Mutating a helical minibinder against a Clostridiaceae metal-dependent transcriptional regulator

The target is a metal-dependent transcriptional regulator from Clostridiaceae, possibly a single domain of the full protein.

Target sequence: MHNIVDSSENYLEAIYRIKLNQQCVRSIDVANFLDLSKASVSRAMKKLKDSKLIDINNDAFIELTEEGKKIATSIYEKHMFLRQFFIKIGVDEAVADKDACKVEHVISEESFEKMKKYFNP

Starting binder, 64 residues: SRMSRRERRQIIAALQFLIRAVRRALREAERQHHGSGGSSEAEAEELAEIIRRLERIIRRLASQ

Predicted structure:
């Protein structure tokens, strides 16, 4: 059941995006950002830590590892490009963000790089 | 908008490439639906809706 949206990628991107506006990120921040239960997020954070994609310090702050940040920034780049592209062609901002969220996880690196060649404002 | 004809053609080409990428994902979701049952149906429908939206945008851009 991981063919449109990879839940790991969603969590990593969320942590990265929250850190753009906050110095410290806790599981409750991620739950609020994604509109998910704290229990679901807590379990997902443990899984990401076990996979060495995040670290959780003694104050319960979440940090991306180098590998976690690599994944998060890749997905964030796709998100921002697709969002701007949709807005430029006339899609409403809220719909553009939603569509970007769905497409960013399914588009291959090859397709994304070729798309950027056709649309470079 | 003050989009030039060249800029419009570039955007249409990018949309066509994007639709191809999403359609590839749709076919993969449809294969998984064939094998697994129900959950891939919702995913396939979401991808199909995105494709239809992008195709409508192409038609509007091409008609200008």
């Amino acid at each position: 059941m991981h063919n449109i949206v990879d839940s790991s990628e969603n969590y990593l991107e969320a942590i990265y995006r929250i850190k753009l506006n906050q110095q410290c990120v806790r599981s409750i921040d991620v739950a609020n950002f994604l509109d998910l239960s704290k229990a679901s997020v807590s379990r997902a954070m443990k899984k990401l830590k076990d996979s060495k994609l995040i670290d959780i310090n003694n104050d319960a702050f979440i940090e991306l590892t180098e590998e976690g940040k690599k994944i998060a920034t890749s997905i964030y780049e796709k998100h921002m490009f697709l969002r701007q592209f949709f807005i430029k062609i006339g899609v409403d901002e809220a719909v553009a963000d939603k569509d970007a969220c769905k497409v960013e996880h399914v588009i291959s690196e090859e397709s994304f790089e070729k798309m950027k060649k056709y649309f470079n404002p | 908008s003050r989009m030039s004809r060249r800029e419009r053609r570039q955007i249409i080409a990018a949309l066509q490439f994007l639709i191809r990428a999403v359609r590839r994902a749709l076919r993969e979701a449809e294969r998984q639906h064939h094998g697994s049952g129900g959950s891939s149906e919702a995913e396939a429908e979401e991808l199909a809706e995105i494709i239809r939206r992008l195709e409508r945008i192409i038609r509007r851009l091409a008609s200008q």

The site is mostly helical. Target Phe85, Phe86, Ile89, Val103, Met115, Tyr118 and Phe119 supply a hydrophobic surface, while target Lys88, Asp99, Lys102 and Lys114 add charges. The binder meets this site with two helices.

All structures and binding outcomes here are computed predictions, with no affinity measurements behind them. Each step mutates the template, meaning the best design so far. Residues belong to the binder unless marked as the target's.

Step 1. With Glu43 to Pro installed, the design is predicted to prove an inferior binder. Glu43, in helix 2, only grazes target Asn3, and the variant cannot be placed reliably on the target. Proline may disturb the helix, since there is little direct contact to lose.

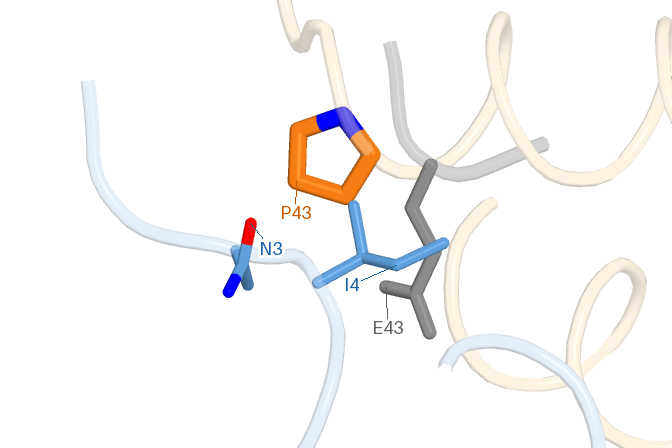
Glu43 to Pro near target Asn3 and Ile4, with the old side chain gray, the new one orange and target residues blue. Only one of the repeated predictions is pictured each time, with dashes for its possible hydrogen bonds; only those that persist from model to model count as bonds in the text.

Step 2. For Arg53 to His, the predicted binding outlook is negative. Arg53, in helix 2, rests against target Val95 and forms a salt bridge with target Asp99. The variant's placement is uncertain, but a shorter, mostly neutral histidine would probably fail to maintain that bridge.

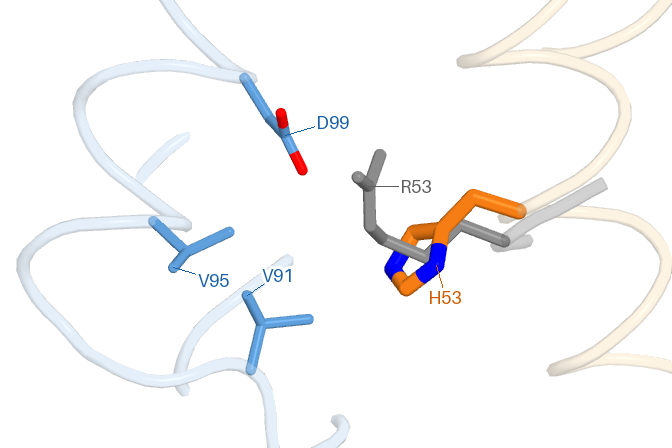
Arg53 to His beside target Val91, Val95 and Asp99.

Step 3. With Ile11 to Gln, Ala21 to Gly and Ile50 to Glu in place, the binder appears to match the template in predicted binding. Ile11 contacts target Phe85, Ile89 and Phe119, Ala21 skims target Ile107 and Ser111, and Ile50 meets target Lys102 and Val103. No dependable complex emerges to explain why replacing both isoleucines costs nothing apparent. The starting design remains the template.

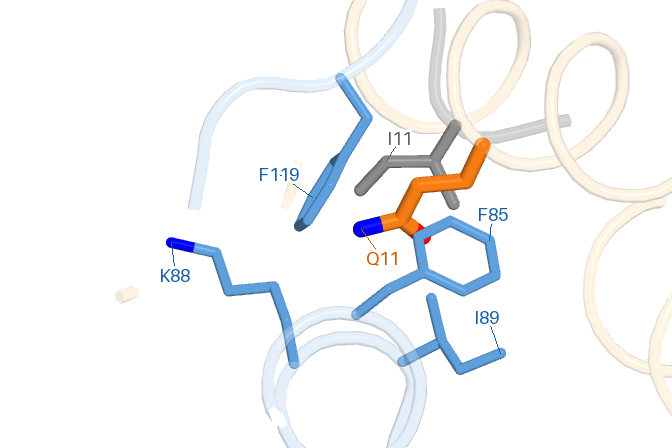
Ile11 to Gln among target Phe85, Lys88, Ile89 and Phe119.

Step 4. Versus the template, the variant with Phe17 to Ile, Ser39 to Glu and Glu43 to Ser is predicted to bind far better. In helix 1, Ile17 keeps the phenylalanine's contacts with target Ser111 and Lys114 and adds target Met115 and Tyr118. Glu39 now brushes target Asn3, while Ser43 has no stable partner.

Elsewhere, Gln10 gains target Tyr118, Leu18 gains target Phe85 and Ile50 gains target Asp99, although Ile11 loses target Ile89 and Arg53 loses target Val95. The compact isoleucine plausibly seats helix 1 better, but its contribution is not isolated. All three mutations enter the template.

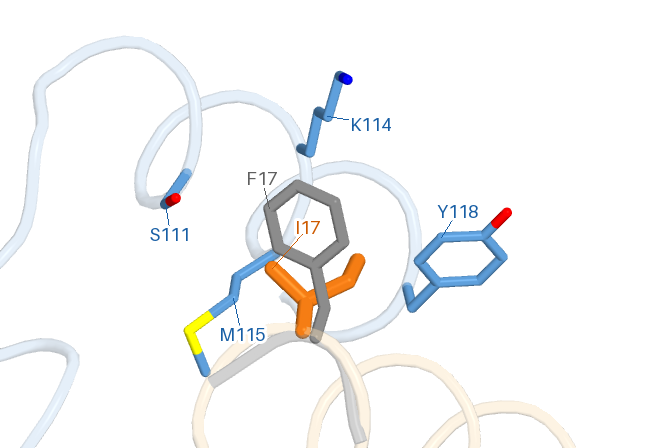
Phe17 to Ile with target Ser111, Lys114, Met115 and Tyr118.

Step 5. Annotation for Gln10 to Phe, Ile11 to Tyr and Ala25 to Met: together they make predicted binding far worse. In the template, Gln10 lies against target Tyr118, Ile11 against target Phe85 and Phe119, and Ala25 against target Val106. Three larger side chains may crowd this face of helix 1, though there is no trustworthy pose to confirm it.

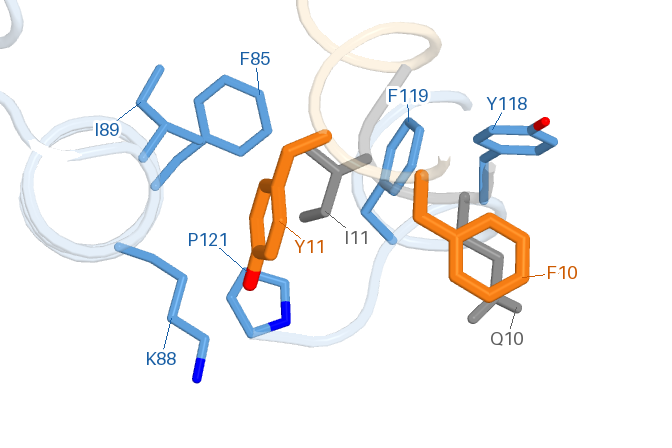
Ile11 to Tyr and Gln10 to Phe near target Phe85, Ile89, Tyr118 and Phe119.

Step 6. The model suggests that Arg53 to His, now on the updated template, leaves affinity far lower than before. Arg53 still pairs with target Asp99 in the template, and the histidine variant again has no clear binding position. The repeat supports a need for a long, positive side chain here.

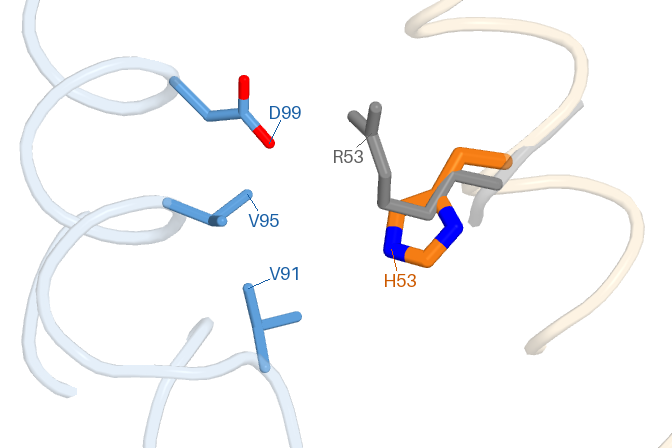
Arg53 to His with target Val91, Val95 and Asp99.

Step 7. With Ile11 to Leu, Ala14 to Ile and Leu18 to Met installed, the design is expected to prove a far inferior binder. Leu11 trades target Phe119 for target Lys88 and Ile89. Ile14 reaches beyond target Phe85 to target Met115, Tyr118 and Phe119, and Met18 adds target Leu82. In helix 2, however, Glu46 loses its packing and salt bridge with target Lys102, and Ile50 leaves target Asp99. Extra bulk under one helix may displace the other.

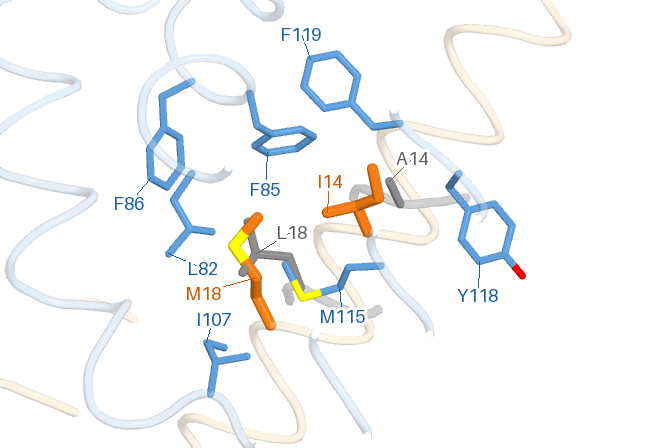
Leu18 to Met and Ala14 to Ile among target Leu82, Phe85, Phe86, Met115 and Tyr118.

Step 8. For Leu15 to Asp, Arg24 to Lys and Glu39 to Tyr, the computed binding outlook is about neutral. Asp15 retains the contact with target Phe85, positions 24 and 39 give up faint contacts with target Ser111 and Asn3 respectively, and Leu18 picks up target Leu82. The mutated positions seem tolerant, but the template is unchanged.

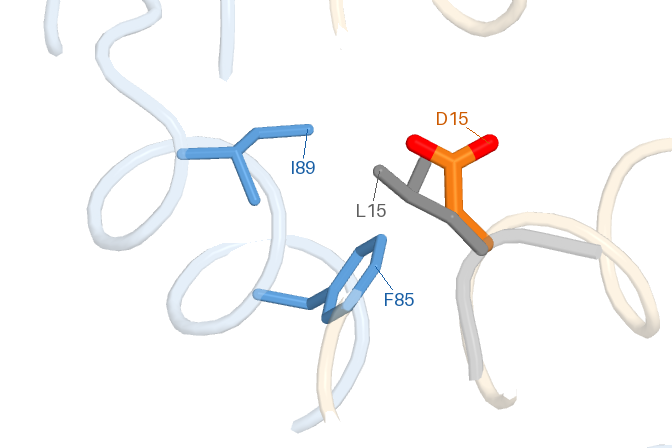
Leu15 to Asp beside target Phe85 and Ile89.

Step 9. With Ile17 to Met in place, the binder appears to underperform the template by a wide margin in predicted binding. Ile17 fits among target Ser111, Lys114, Met115 and Tyr118, whereas the methionine variant finds no convincing pose. Both residues are hydrophobic, so the short, branched shape probably matters.

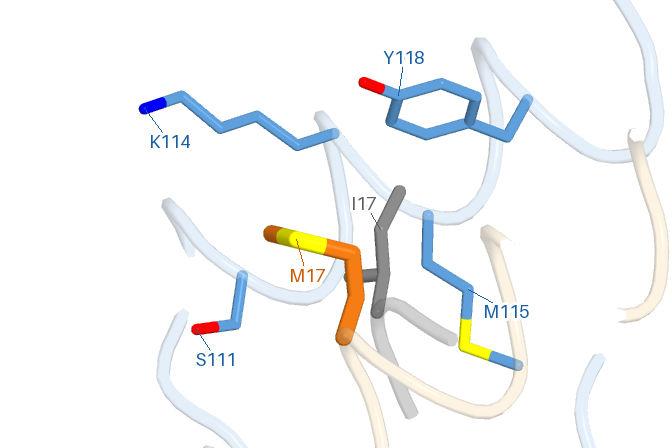
Ile17 to Met among target Ser111, Lys114, Met115 and Tyr118.

Step 10. Versus the template, the combination of Arg24 to Leu, Glu39 to Leu and Leu54 to Ile is predicted to bind far worse. Arg24 and Glu39 hardly reach the target, while Leu54 sits on target Phe86. Altered branching at 54 is a reasonable suspect, but the variant's contacts are unresolved and any of the three could contribute.

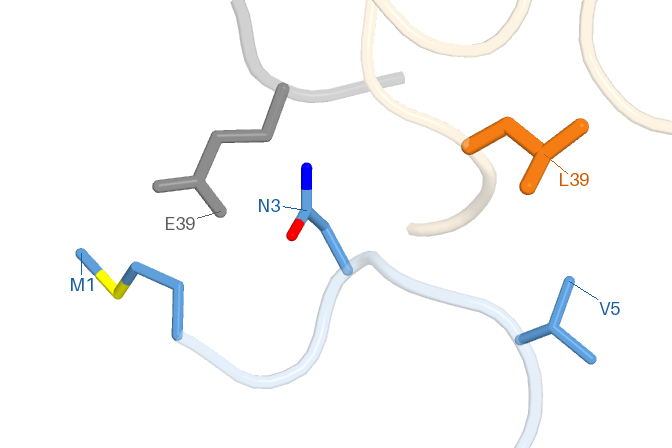
Glu39 to Leu, overlaid on the template's pose, near target Met1, Asn3 and Val5.

Step 11. Annotation for Glu46 to Ser: it makes predicted binding better. Glu46, in helix 2, both lies against target Lys102 and forms a salt bridge with it. Serine keeps only the packing. That bridge seems dispensable, although the contacts do not explain the gain. Ser46 joins the template.

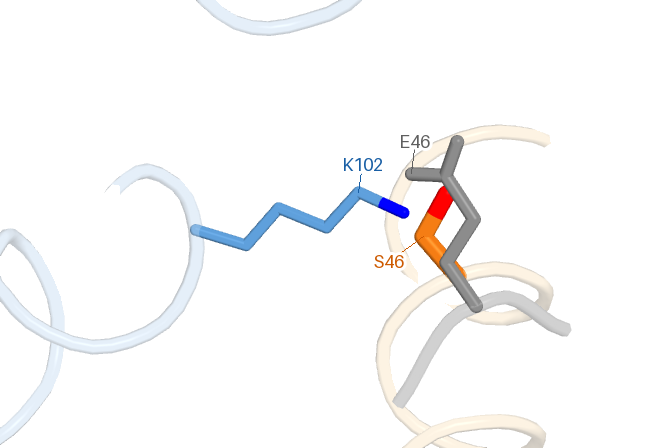
Glu46 to Ser beside target Lys102.

Step 12. The model suggests that Arg53 to Glu leaves affinity far lower than before. Arg53 contacts target Val91 and bridges to target Asp99, whereas Glu53 holds no lasting contact, plausibly because the two acids repel. Helix 1 changes too: Gln10 loses target Tyr118, Leu18 loses target Phe85, and Ile11 switches from target Phe119 to target Ile89.

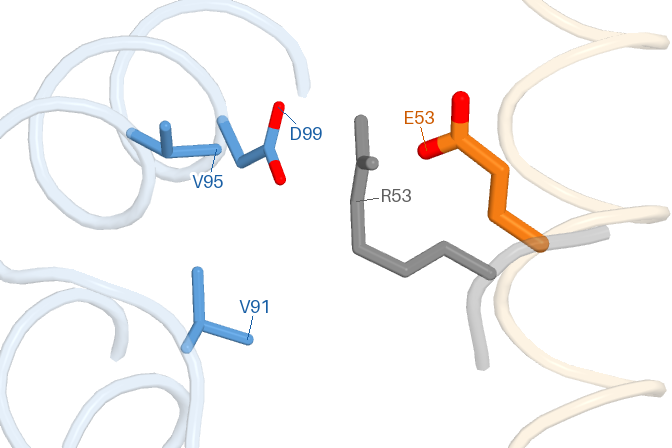
Arg53 to Glu near target Val91, Val95 and Asp99.

Step 13. With Ala14 to Ile installed alone, the design is predicted to prove a far inferior binder. Alanine touches only target Phe85, and isoleucine adds target Met115, Tyr118 and Phe119. Meanwhile, Ile11 moves from target Phe119 to target Ile89, Leu18 exchanges target Phe85 for target Leu82 and Ile107, and Ile50 loses target Asp99. Despite its extra contacts, the larger residue may act as a wedge that unseats its neighbors.

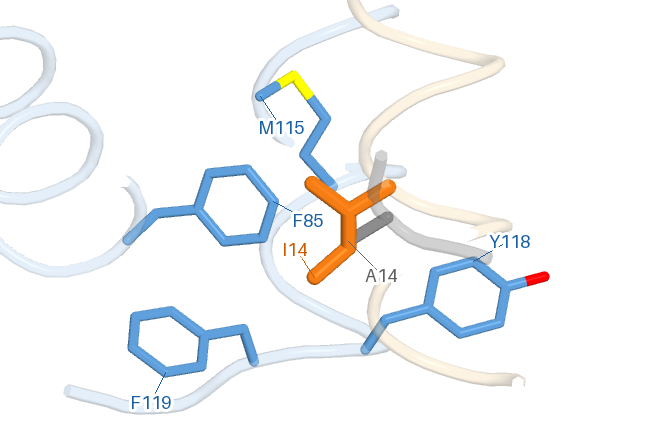
Ala14 to Ile among target Phe85, Met115, Tyr118 and Phe119.

Step 14. For Ile11 to Phe, Ala14 to Ile and Ile50 to Glu, the predicted binding outlook is negative. Phe11 adds target Lys88 and Ile89, and Ile14 spreads as before. Glu50 loses target Lys102 and puts negative charge close to target Asp99. Among other shifts, Glu7 loses its salt bridge with target Lys88, and Ile17 loses target Tyr118. Crowding and repulsion may both contribute, though the drop is smaller than with Ile14 alone.

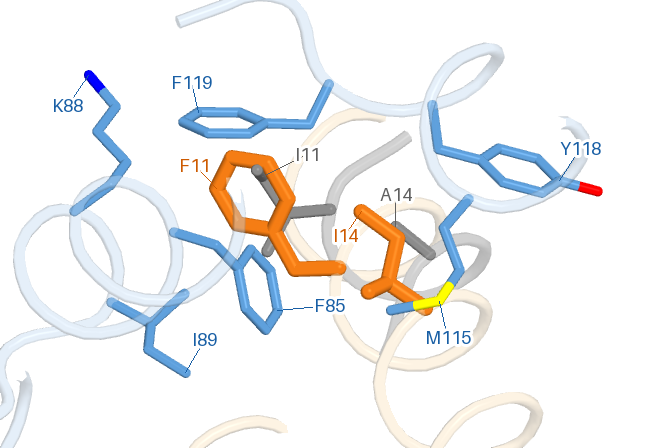
Ile11 to Phe and Ala14 to Ile with target Phe85, Lys88, Ile89, Met115, Tyr118 and Phe119.

Step 15. With Ile11 to Phe, Leu47 to Phe and Ile50 to Glu in place, modelled binding appears to fall far below the template's. Ile11 normally meets target Phe85 and Phe119, Ile50 meets target Asp99, Lys102 and Val103, and Leu47 has no regular partner. The variant's pose is too uncertain to show which mutation is responsible.

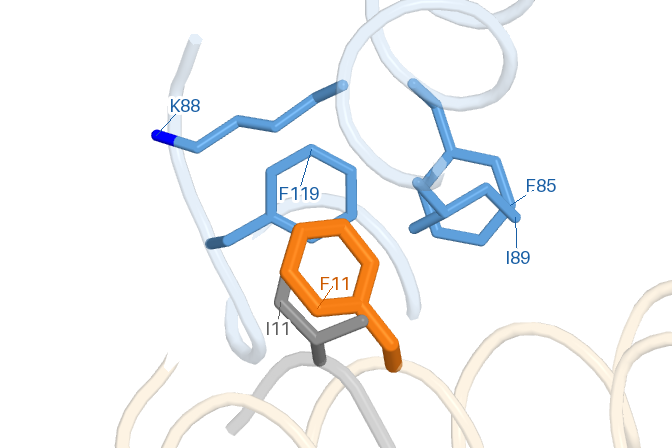
Ile11 to Phe near target Phe85, Lys88, Ile89 and Phe119.

Step 16. Versus the template, the Ala14 to Phe variant is predicted to bind far worse. The ring keeps target Phe85 and adds target Phe81, Met115, Tyr118 and Phe119. However, Ile17 comes off target Ser111 and Lys114, and Ile11 again swaps target Phe119 for target Ile89. As with isoleucine, bulk at 14 seems to prevent helix 1 from settling.

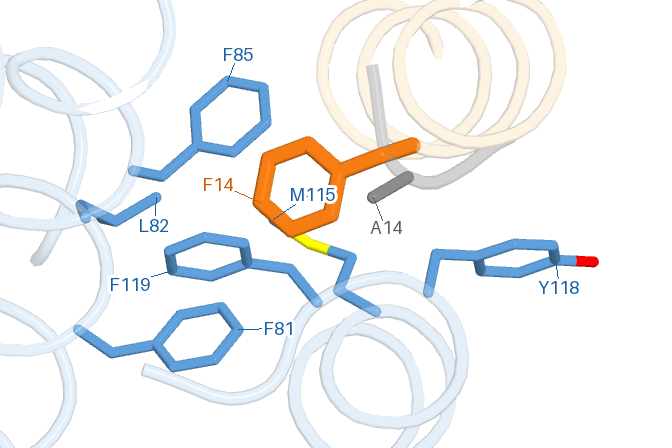
Ala14 to Phe among target Phe81, Phe85, Met115, Tyr118 and Phe119.

Step 17. Annotation for Ala14 to Ile, Ser43 to Pro and Leu47 to Phe: together they make predicted binding worse. Ile14 makes the same expanded contacts, position 43 stays clear of the target, and Phe47 newly reaches target Val106. Ile11 loses target Phe119, Ile17 loses target Tyr118, and Arg53 loses target Val91. The new Phe47 contact may soften the cost of Ile14, but that effect is not isolated. The template stays.

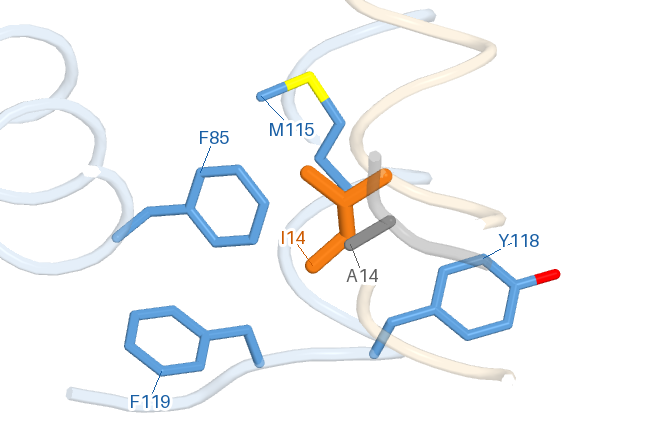
Ala14 to Ile beside target Phe85, Met115, Tyr118 and Phe119.

The best design is the template from step 11, carrying Phe17 to Ile, Ser39 to Glu, Glu43 to Ser and Glu46 to Ser. It is predicted to bind far better than the start, and its interface is modelled with confidence.

Final binder: SRMSRRERRQIIAALQILIRAVRRALREAERQHHGSGGESEASAESLAEIIRRLERIIRRLASQ

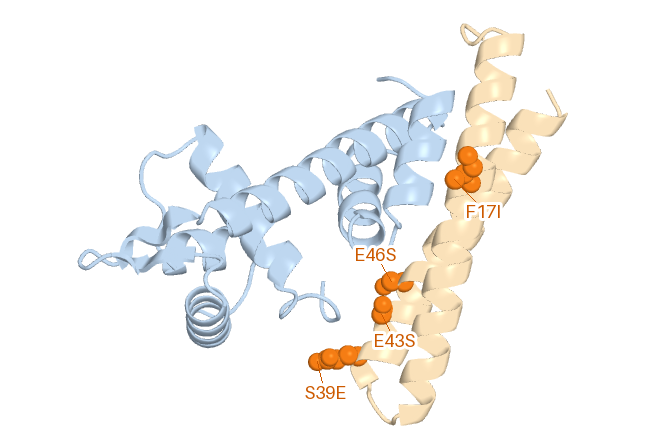
The final complex, with the target pale blue, the binder pale orange and side chains that differ from the start as orange spheres.

For this target, the predictions favor a compact hydrophobic face on helix 1, with a small alanine at 14 against target Phe85 and a branched isoleucine at 17 against target Met115 and Tyr118. On helix 2, they favor arginine at 53 to pair with target Asp99, and serine over glutamate at 46. Ile11, Leu18, Ile50 and Leu54 provide further hydrophobic packing, though they are only mutated in combinations, and one that makes 11 and 50 polar is roughly neutral. Glu7, Ala13, Val22 and Ile57 also contact the target but are untested, while positions 15, 24 and 39 appear to accept some substitutions.

The predictions disfavor bulk at 14, methionine at 17, histidine or glutamate at 53, and probably proline at 43. A side chain that gains contacts can still lower predicted affinity, so each mutation is best judged by what happens across both helices.